Side-chain substitutions in a nanobody against a lipoyl-binding domain

The target is a lipoyl-binding domain from the dihydrolipoyllysine-residue acetyltransferase component of the Haemophilus influenzae pyruvate dehydrogenase complex. The binder is a 123-residue nanobody.

Target sequence: IVEVNVPDIGGDEVNVTEIMVAVGDTITEEQSLITVEGDKASMEVPAPFGGVVKEILVKSGDKVSTGSLIMRFE

Starting nanobody: DVQLVESGGGLVQPGGSLRLSCAASGRSIDKYAVGWFRQAPGKEREFIGAIQWRGAVKYYALSEKGRFTISRDNSKNTLYLQMNSLRPEDTAVYYCAAEESFKKLDPDDYDYWGQGTLVTVSS

Folding the sequences together gives this model.
């Protein structure tokens, strides 16, 4: 089980707008996992490594920032 | 220093698609935040989107809302912009740009620029 965190996106808090994957999906490195939006830009947060989604810890409408835990892979 | 050359521009009909390429040389693009801007006649350069070199986070201007996709191929040292559902308002010169700090989305903060490729969307 490996934790997946938001990479460095600056100091701002952003809103999750879309979850792009589901529990049980096989993910490849750099595959987009969630979309977030800040004041000026939409951001796609990529998988830092491949794996199978074990748990999704955020939902649309949640706030996240650099380092927020969003998923666990196995 | 990195040199950037855009290609893939041309005339396309409304509703069409076009893929732009930005070939880099001199240094690997994985050392930079690399992105796309555009400039329509009479307007200031406009941020489209970028990929930061650490973490591969993709940034998109809110105005583009899913029509454009940025990708990179580090083995080819190339950045791509896939444009779908093109509209006449997308007519502009499209620029590839790179910067080492990647903390800003302002064109003034980008150090390296290509010469641009013209995209015309017209029936």

The site on the target combines strand residues E37, A41, S42, M43, E44 and P46 with loop residues P7, D8, I9, E30, D39 and K40. Numbering is sequential along each chain, and residues below belong to the nanobody unless marked as the target's. Structures and outcomes alike are computational: a prediction, not an assay, decides each ranking.

In the starting CDR2, Q52 hydrogen-bonds to the backbone of target D8, A56 rests against target E30, V57 covers target P7 and I9, and Y59 lies on target M43. K58 and framework Y60 form backbone-to-backbone hydrogen bonds with target E44 and S42, respectively. Also in the framework, L62 contacts target E37, K40, A41 and S42, and R72 forms a salt bridge with target E30. This design is the current lead until a variant outranks it.

Variant 1 carries A56->L, V57->A and K58->H, and is predicted to bind worse. It cannot be placed reliably on the target, so its contacts are unknown. Leucine adds bulk beside target E30, alanine offers less surface to target P7 and I9, and histidine alters the residue paired with target E44. Any of these could contribute.

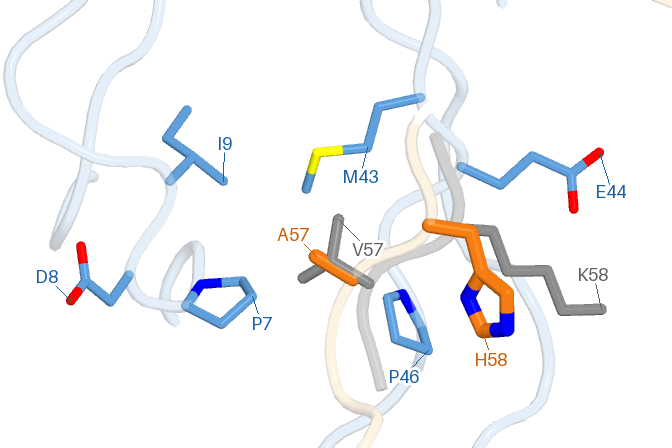
V57->A and K58->H are shown near target P7, I9 and E44, with old side chains in gray, new ones in orange and target residues in blue. Throughout, dashed lines are the polar contacts of just the one model drawn; the text goes by what most predictions agree on, which may be fewer bonds.

With G55->R, A56->R and K58->L, variant 2 is predicted to bind about as well as the current lead, which stays. R56 forms salt bridges with target E29 and E30, while R55 only grazes the surface. L58 keeps the backbone bond to target E44 and also leans against that residue, so the bond does not require lysine. However, V57 loses target I9, which may offset the gains.

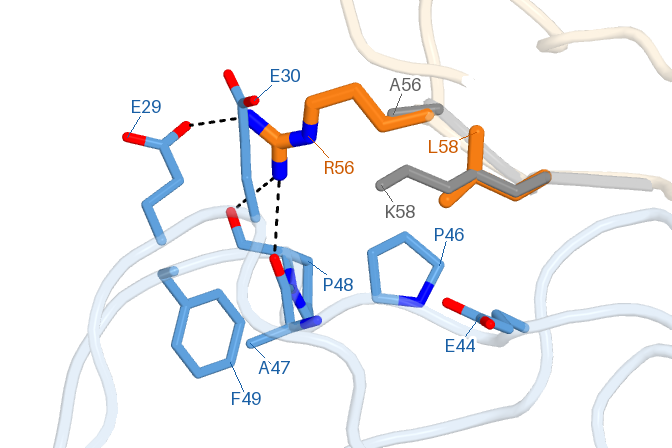
A56->R and K58->L appear with target E29, E30, E44 and P46.

Variant 3 combines G55->R, V57->I and K58->Q, and the prediction is worse binding. No dependable bound structure emerges. Isoleucine is only one carbon larger than the valine lying on target P7 and I9, but with two other substitutions present, crowding there is just one possibility.

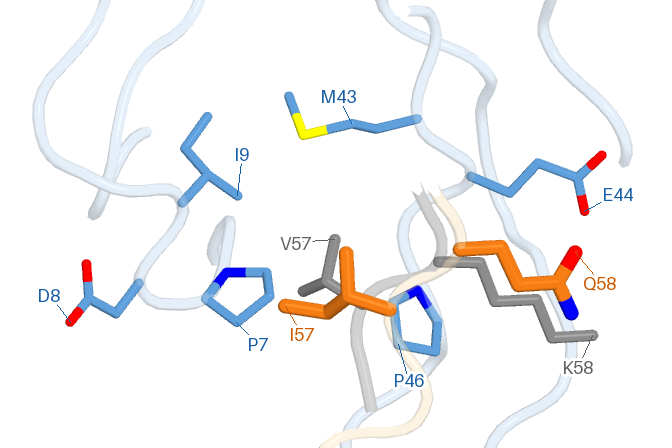
V57->I and K58->Q are drawn beside target P7, I9 and E44.

For variant 4, V57->A, Y59->K and the CDR3 substitution L105->F leave predicted binding about the same, and none is kept. A57 contacts target P46 instead of P7 and I9, and Y60 loses its packing against target E44. Meanwhile K59 lies along target A41 and M43, and F105 covers target K40 and A41, where leucine only brushed the latter. Packing seems to be redistributed without net benefit.

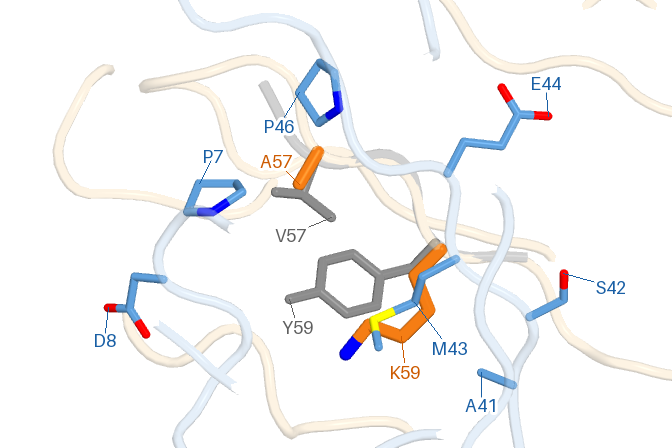
V57->A and Y59->K are shown among target P7, A41, M43 and P46.

Variant 5, with Q52->R, K58->P and Y59->F, is predicted to bind worse. Its position on the target is uncertain, but chemistry suggests a cause. Proline lacks a backbone amide hydrogen and constrains the chain, so it may disrupt the pairing with target E44. Arginine also replaces the glutamine that bonded to target D8.

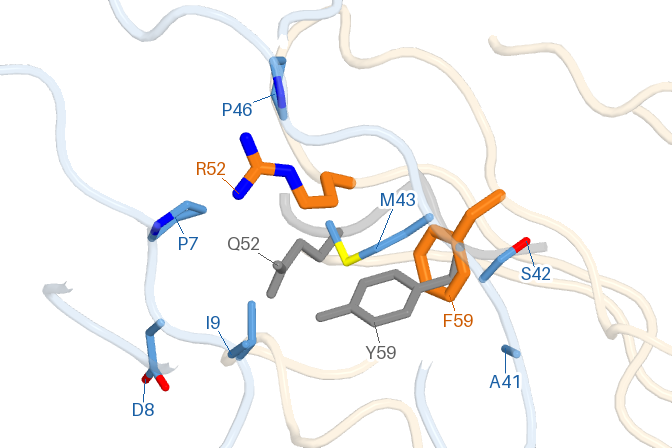
Y59->F and Q52->R appear near target D8, A41 and M43.

Q52->K, V57->Y and K58->N give variant 6, for which modelled binding is worse. The new contacts cannot be assigned. Tyrosine may be too large for valine's place against target P7 and I9, though the residues bonded to target D8 and E44 change as well.

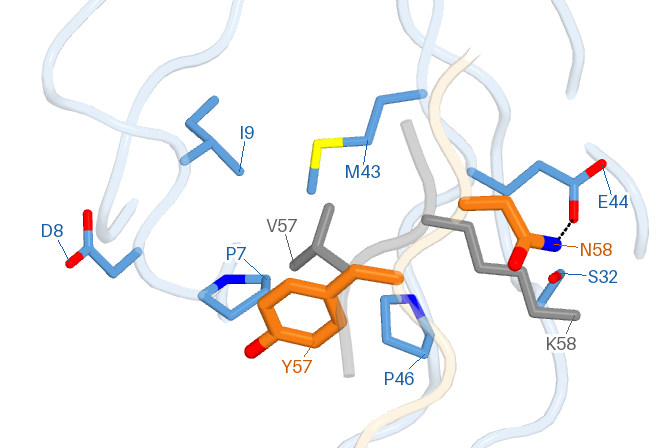
V57->Y and K58->N are drawn with target P7, I9 and E44.

Variant 7 introduces V57->K, K58->I and Y59->V, and is expected to bind worse. No clear binding arrangement is found. Plausibly, a charge suits the nonpolar target P7 and I9 poorly, and valine is too short to replace the ring lying on target M43.

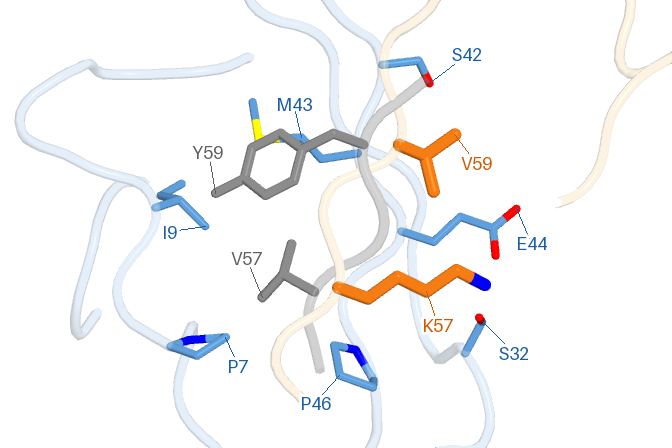
V57->K and Y59->V, overlaid on the earlier design's pose, are shown near target P7, I9 and M43.

In variant 8, G55->E, A56->Y and K58->G make predicted binding worse. The complex is too uncertain to interpret. Glutamate could be repelled by this acidic site, tyrosine could crowd target E30, and glycine could loosen the backbone that pairs with target E44.

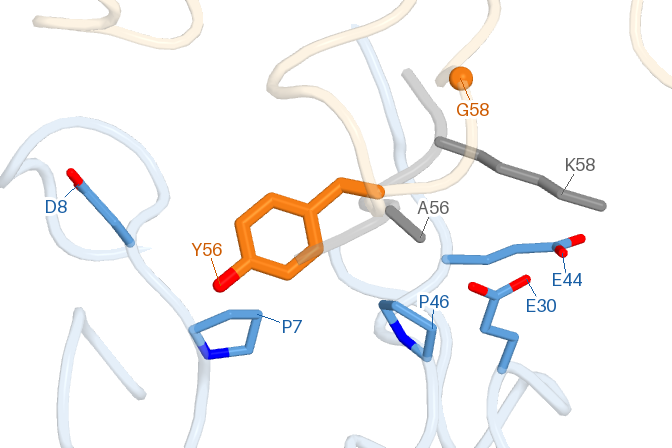
A56->Y and K58->G appear beside target E30, E44 and P46.

Variant 9 carries K31->D, A56->G and Y110->F, and is predicted to bind better. G56 gives up alanine's contact with target E30 and only skims target P46, while Y59 gains contact with target A41. Neither position 31 in CDR1 nor 110 in CDR3 touches the target steadily, before or after, so the contacts do not clearly explain the gain. This becomes the current lead, with all three substitutions carried forward.

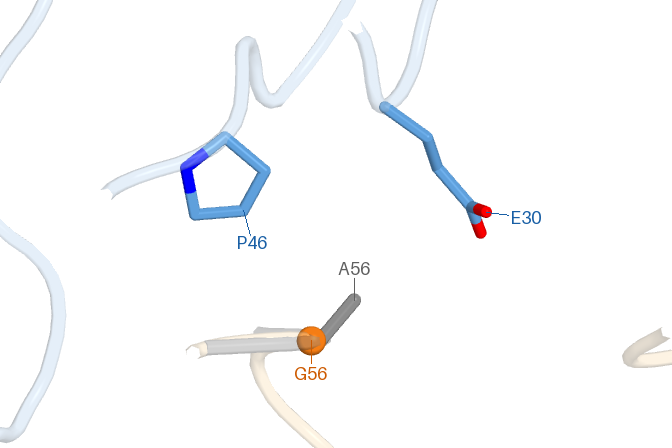
A56->G is shown with target E30 and P46.

Adding K58->Y, F102->I and L105->G produces variant 10, which is predicted to bind far worse. It has no trustworthy placement. In the current lead, CDR3 residue F102 rests on target I9 and L105 lightly touches target A41. Shrinking both may remove useful nonpolar surface, although the ring introduced opposite target E44 could also be responsible.

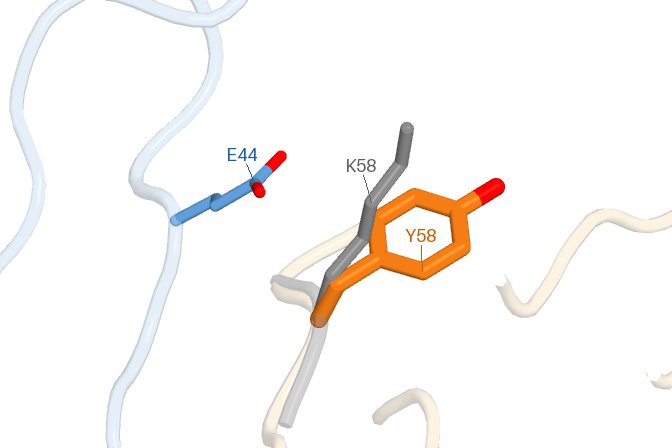
K58->Y is drawn next to target E44.

Variant 11 brings G56->D, F102->I and L105->V, and its computed binding is far worse. Its contacts are unresolved. Aspartate places a negative charge near target E30, where repulsion is plausible. This variant also shares F102->I and a smaller residue 105 with the previous one, which casts suspicion on trimming CDR3 without isolating it.

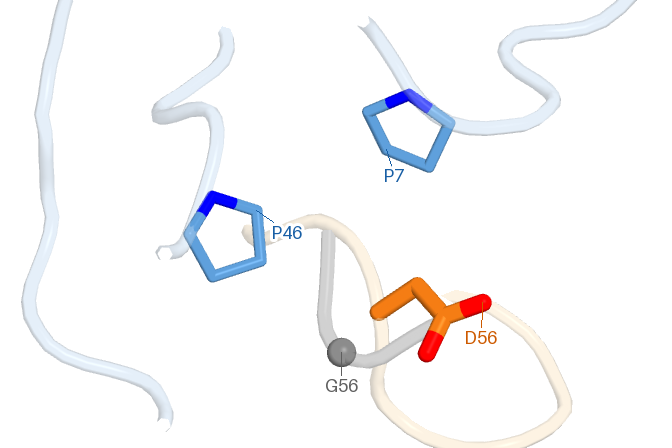
G56->D appears near target P7 and P46.

With G55->Y, G56->A and K104->G, variant 12 is predicted to bind far better. Where G55 scarcely reached target P46, tyrosine lies against target P7 and D8, and the restored A56 again meets target E30. Position 104 makes no steady contact in either form, but neighboring L105 now rests on target K40, while Y59 loses target A41. Aromatic rings pack well against proline, making Y55 a likely contributor, and glycine may let CDR3 settle differently. The effects cannot be separated, and all three substitutions pass into the current lead.

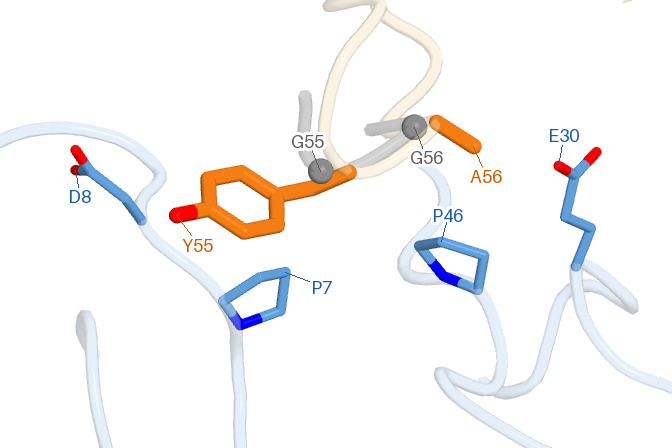
G55->Y and G56->A are shown with target P7, D8, E30 and P46.

Variant 13 makes A33->T, Y55->L and D106->E, and is predicted to bind worse. L55 keeps target D8 but loses target P7, consistent with a role for the tyrosine ring. Position 33 still has no steady contact, E106 just reaches target K40, and L105 slips off that lysine. Q52 gains a hydrogen bond to the backbone of target D8 that the current lead lacks, apparently without making up the difference.

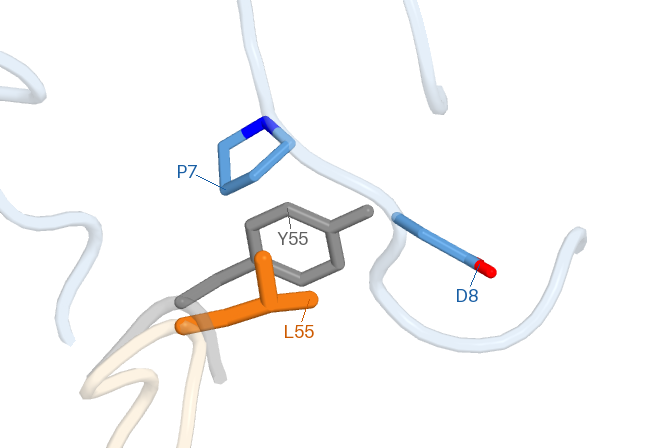
Y55->L is drawn beside target P7 and D8.

For variant 14, A56->F, K58->W and L105->E, the prediction is far worse binding. No reliable complex is obtained. Large rings may crowd CDR2 near target E30 and E44. Glutamate could in principle pair with target K40, but it sacrifices the nonpolar surface that leucine presents to that residue.

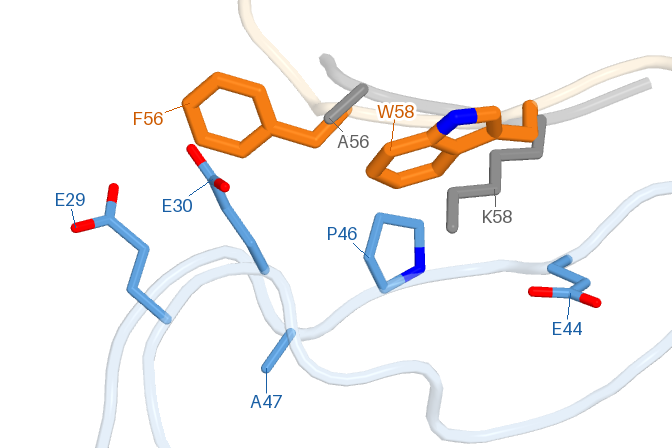
K58->W and A56->F appear among target E29, E30, E44 and P46.

Y55->W, A56->K and V57->H define variant 15, which is expected to bind far worse. How it would sit on the target is unclear. All three side chains grow, and histidine brings polarity to target P7 and I9. Any attraction between K56 and target E30 seems insufficient to compensate.

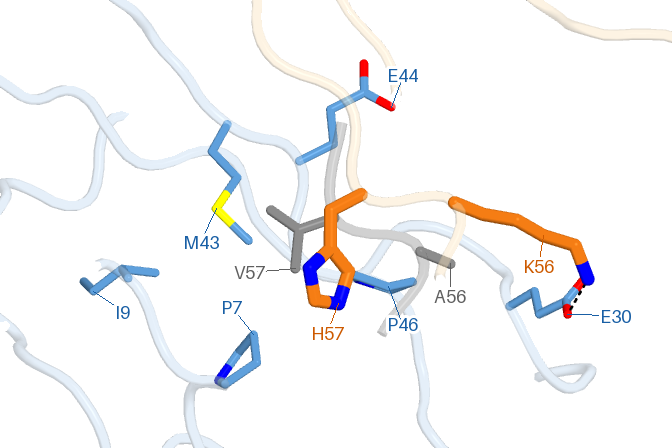
V57->H and A56->K are shown near target P7, I9 and E30.

Variant 16 contains A56->R, V57->W and L105->T, and modelled binding is far worse. Its interface cannot be described with confidence. Since R56 is tolerated in variant 2, albeit in another background, suspicion falls more on the bulky tryptophan facing target P7 and I9, or on the loss of leucine against target K40.

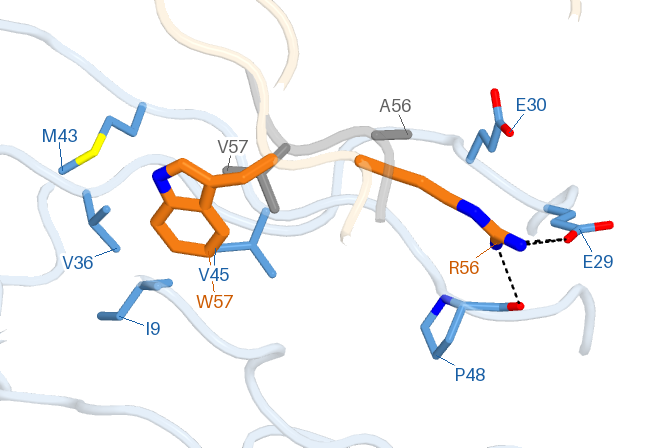
V57->W and A56->R are drawn with target I9, E29, E30 and M43.

In variant 17, Y55->F, A56->N and K58->Y lead to far worse predicted binding. There is no dependable structure to explain why. Phenylalanine keeps the ring that met target P7 and D8 but drops its hydroxyl, while the other substitutions enlarge the residues facing target E30 and E44.

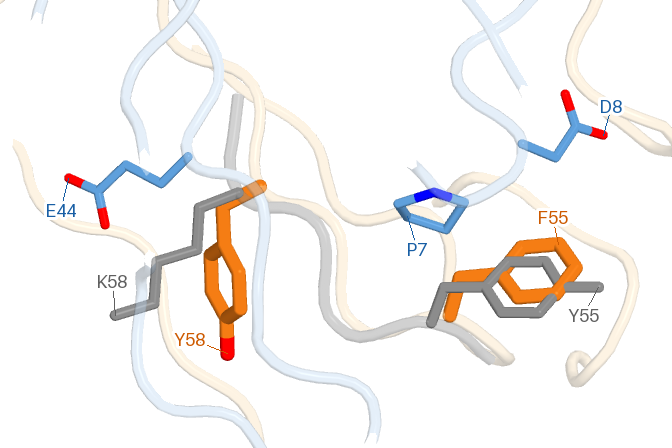
K58->Y and Y55->F appear beside target P7, D8 and E44.

Variant 18 combines Y55->W, A56->V and L105->E, and is predicted to bind far worse. W55 still covers target P7 and D8, V56 contacts target E30 and P46, and Y59 and F102 both gain target A41. E105, however, makes only glancing contact with target K40 and forms no salt bridge. Losing leucine's packing or straining CDR2 may be the cost; added contacts alone do not ensure a better design.

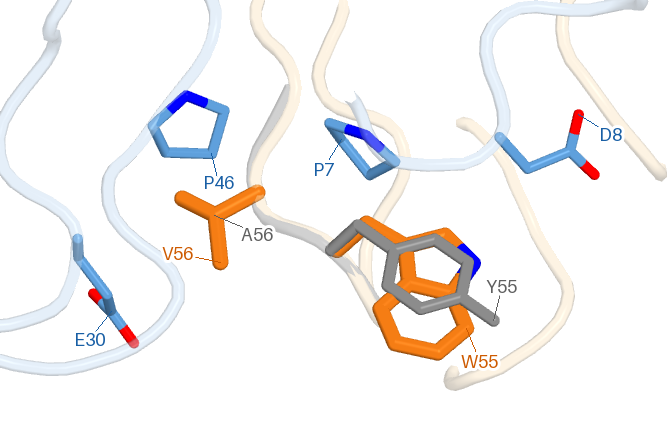
Y55->W and A56->V are shown with target P7, D8, E30 and P46.

The best design overall is variant 12, which is predicted to bind far better than the start, with moderate confidence in its modelled interface. It carries K31->D, G55->Y, K104->G and Y110->F, with position 56 back at alanine.

Final nanobody: DVQLVESGGGLVQPGGSLRLSCAASGRSIDDYAVGWFRQAPGKEREFIGAIQWRYAVKYYALSEKGRFTISRDNSKNTLYLQMNSLRPEDTAVYYCAAEESFKGLDPDDFDYWGQGTLVTVSS

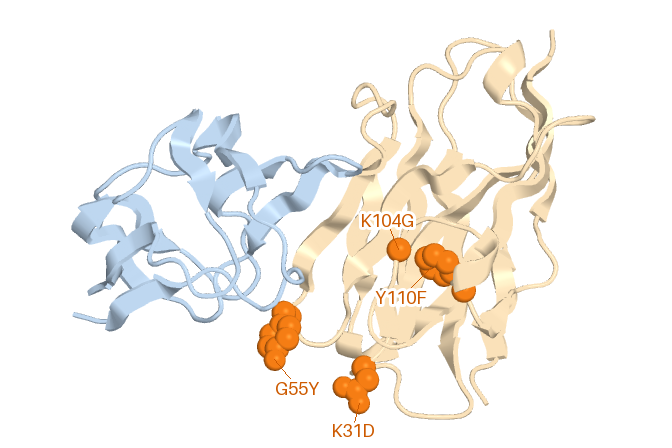
The whole final complex shows the target in pale blue and the nanobody in pale orange, with side chains that differ from the start as orange spheres.

Against this target, the predictions favor an interface carried by CDR2 and the nearby framework. The backbones of K58 and Y60 pair with target E44 and S42, supported by Y59 on target M43, L62 against target E37, K40, A41 and S42, and the salt bridge from R72 to target E30. The framework residues are never varied, so their value is inferred from contacts alone. Around this core, the favored side chains are tyrosine at 55 for target P7 and D8, a small residue at 56 beside target E30, compact nonpolar valine at 57 for target P7 and I9, and a sizeable hydrophobic residue at 105 for target K40. Lysine is the safest choice at 58, though leucine is tolerated in one combination.

The predictions disfavor combinations with larger or charged residues at 57, proline, glycine or rings at 58, isoleucine in place of F102, and small or polar residues at 105. Enlarging 56 never accompanies a gain, even when arginine finds salt bridges. Because every variant changes several residues together, these preferences remain inferences, but they point toward close packing around an undisturbed backbone pairing more than toward added charge or bulk.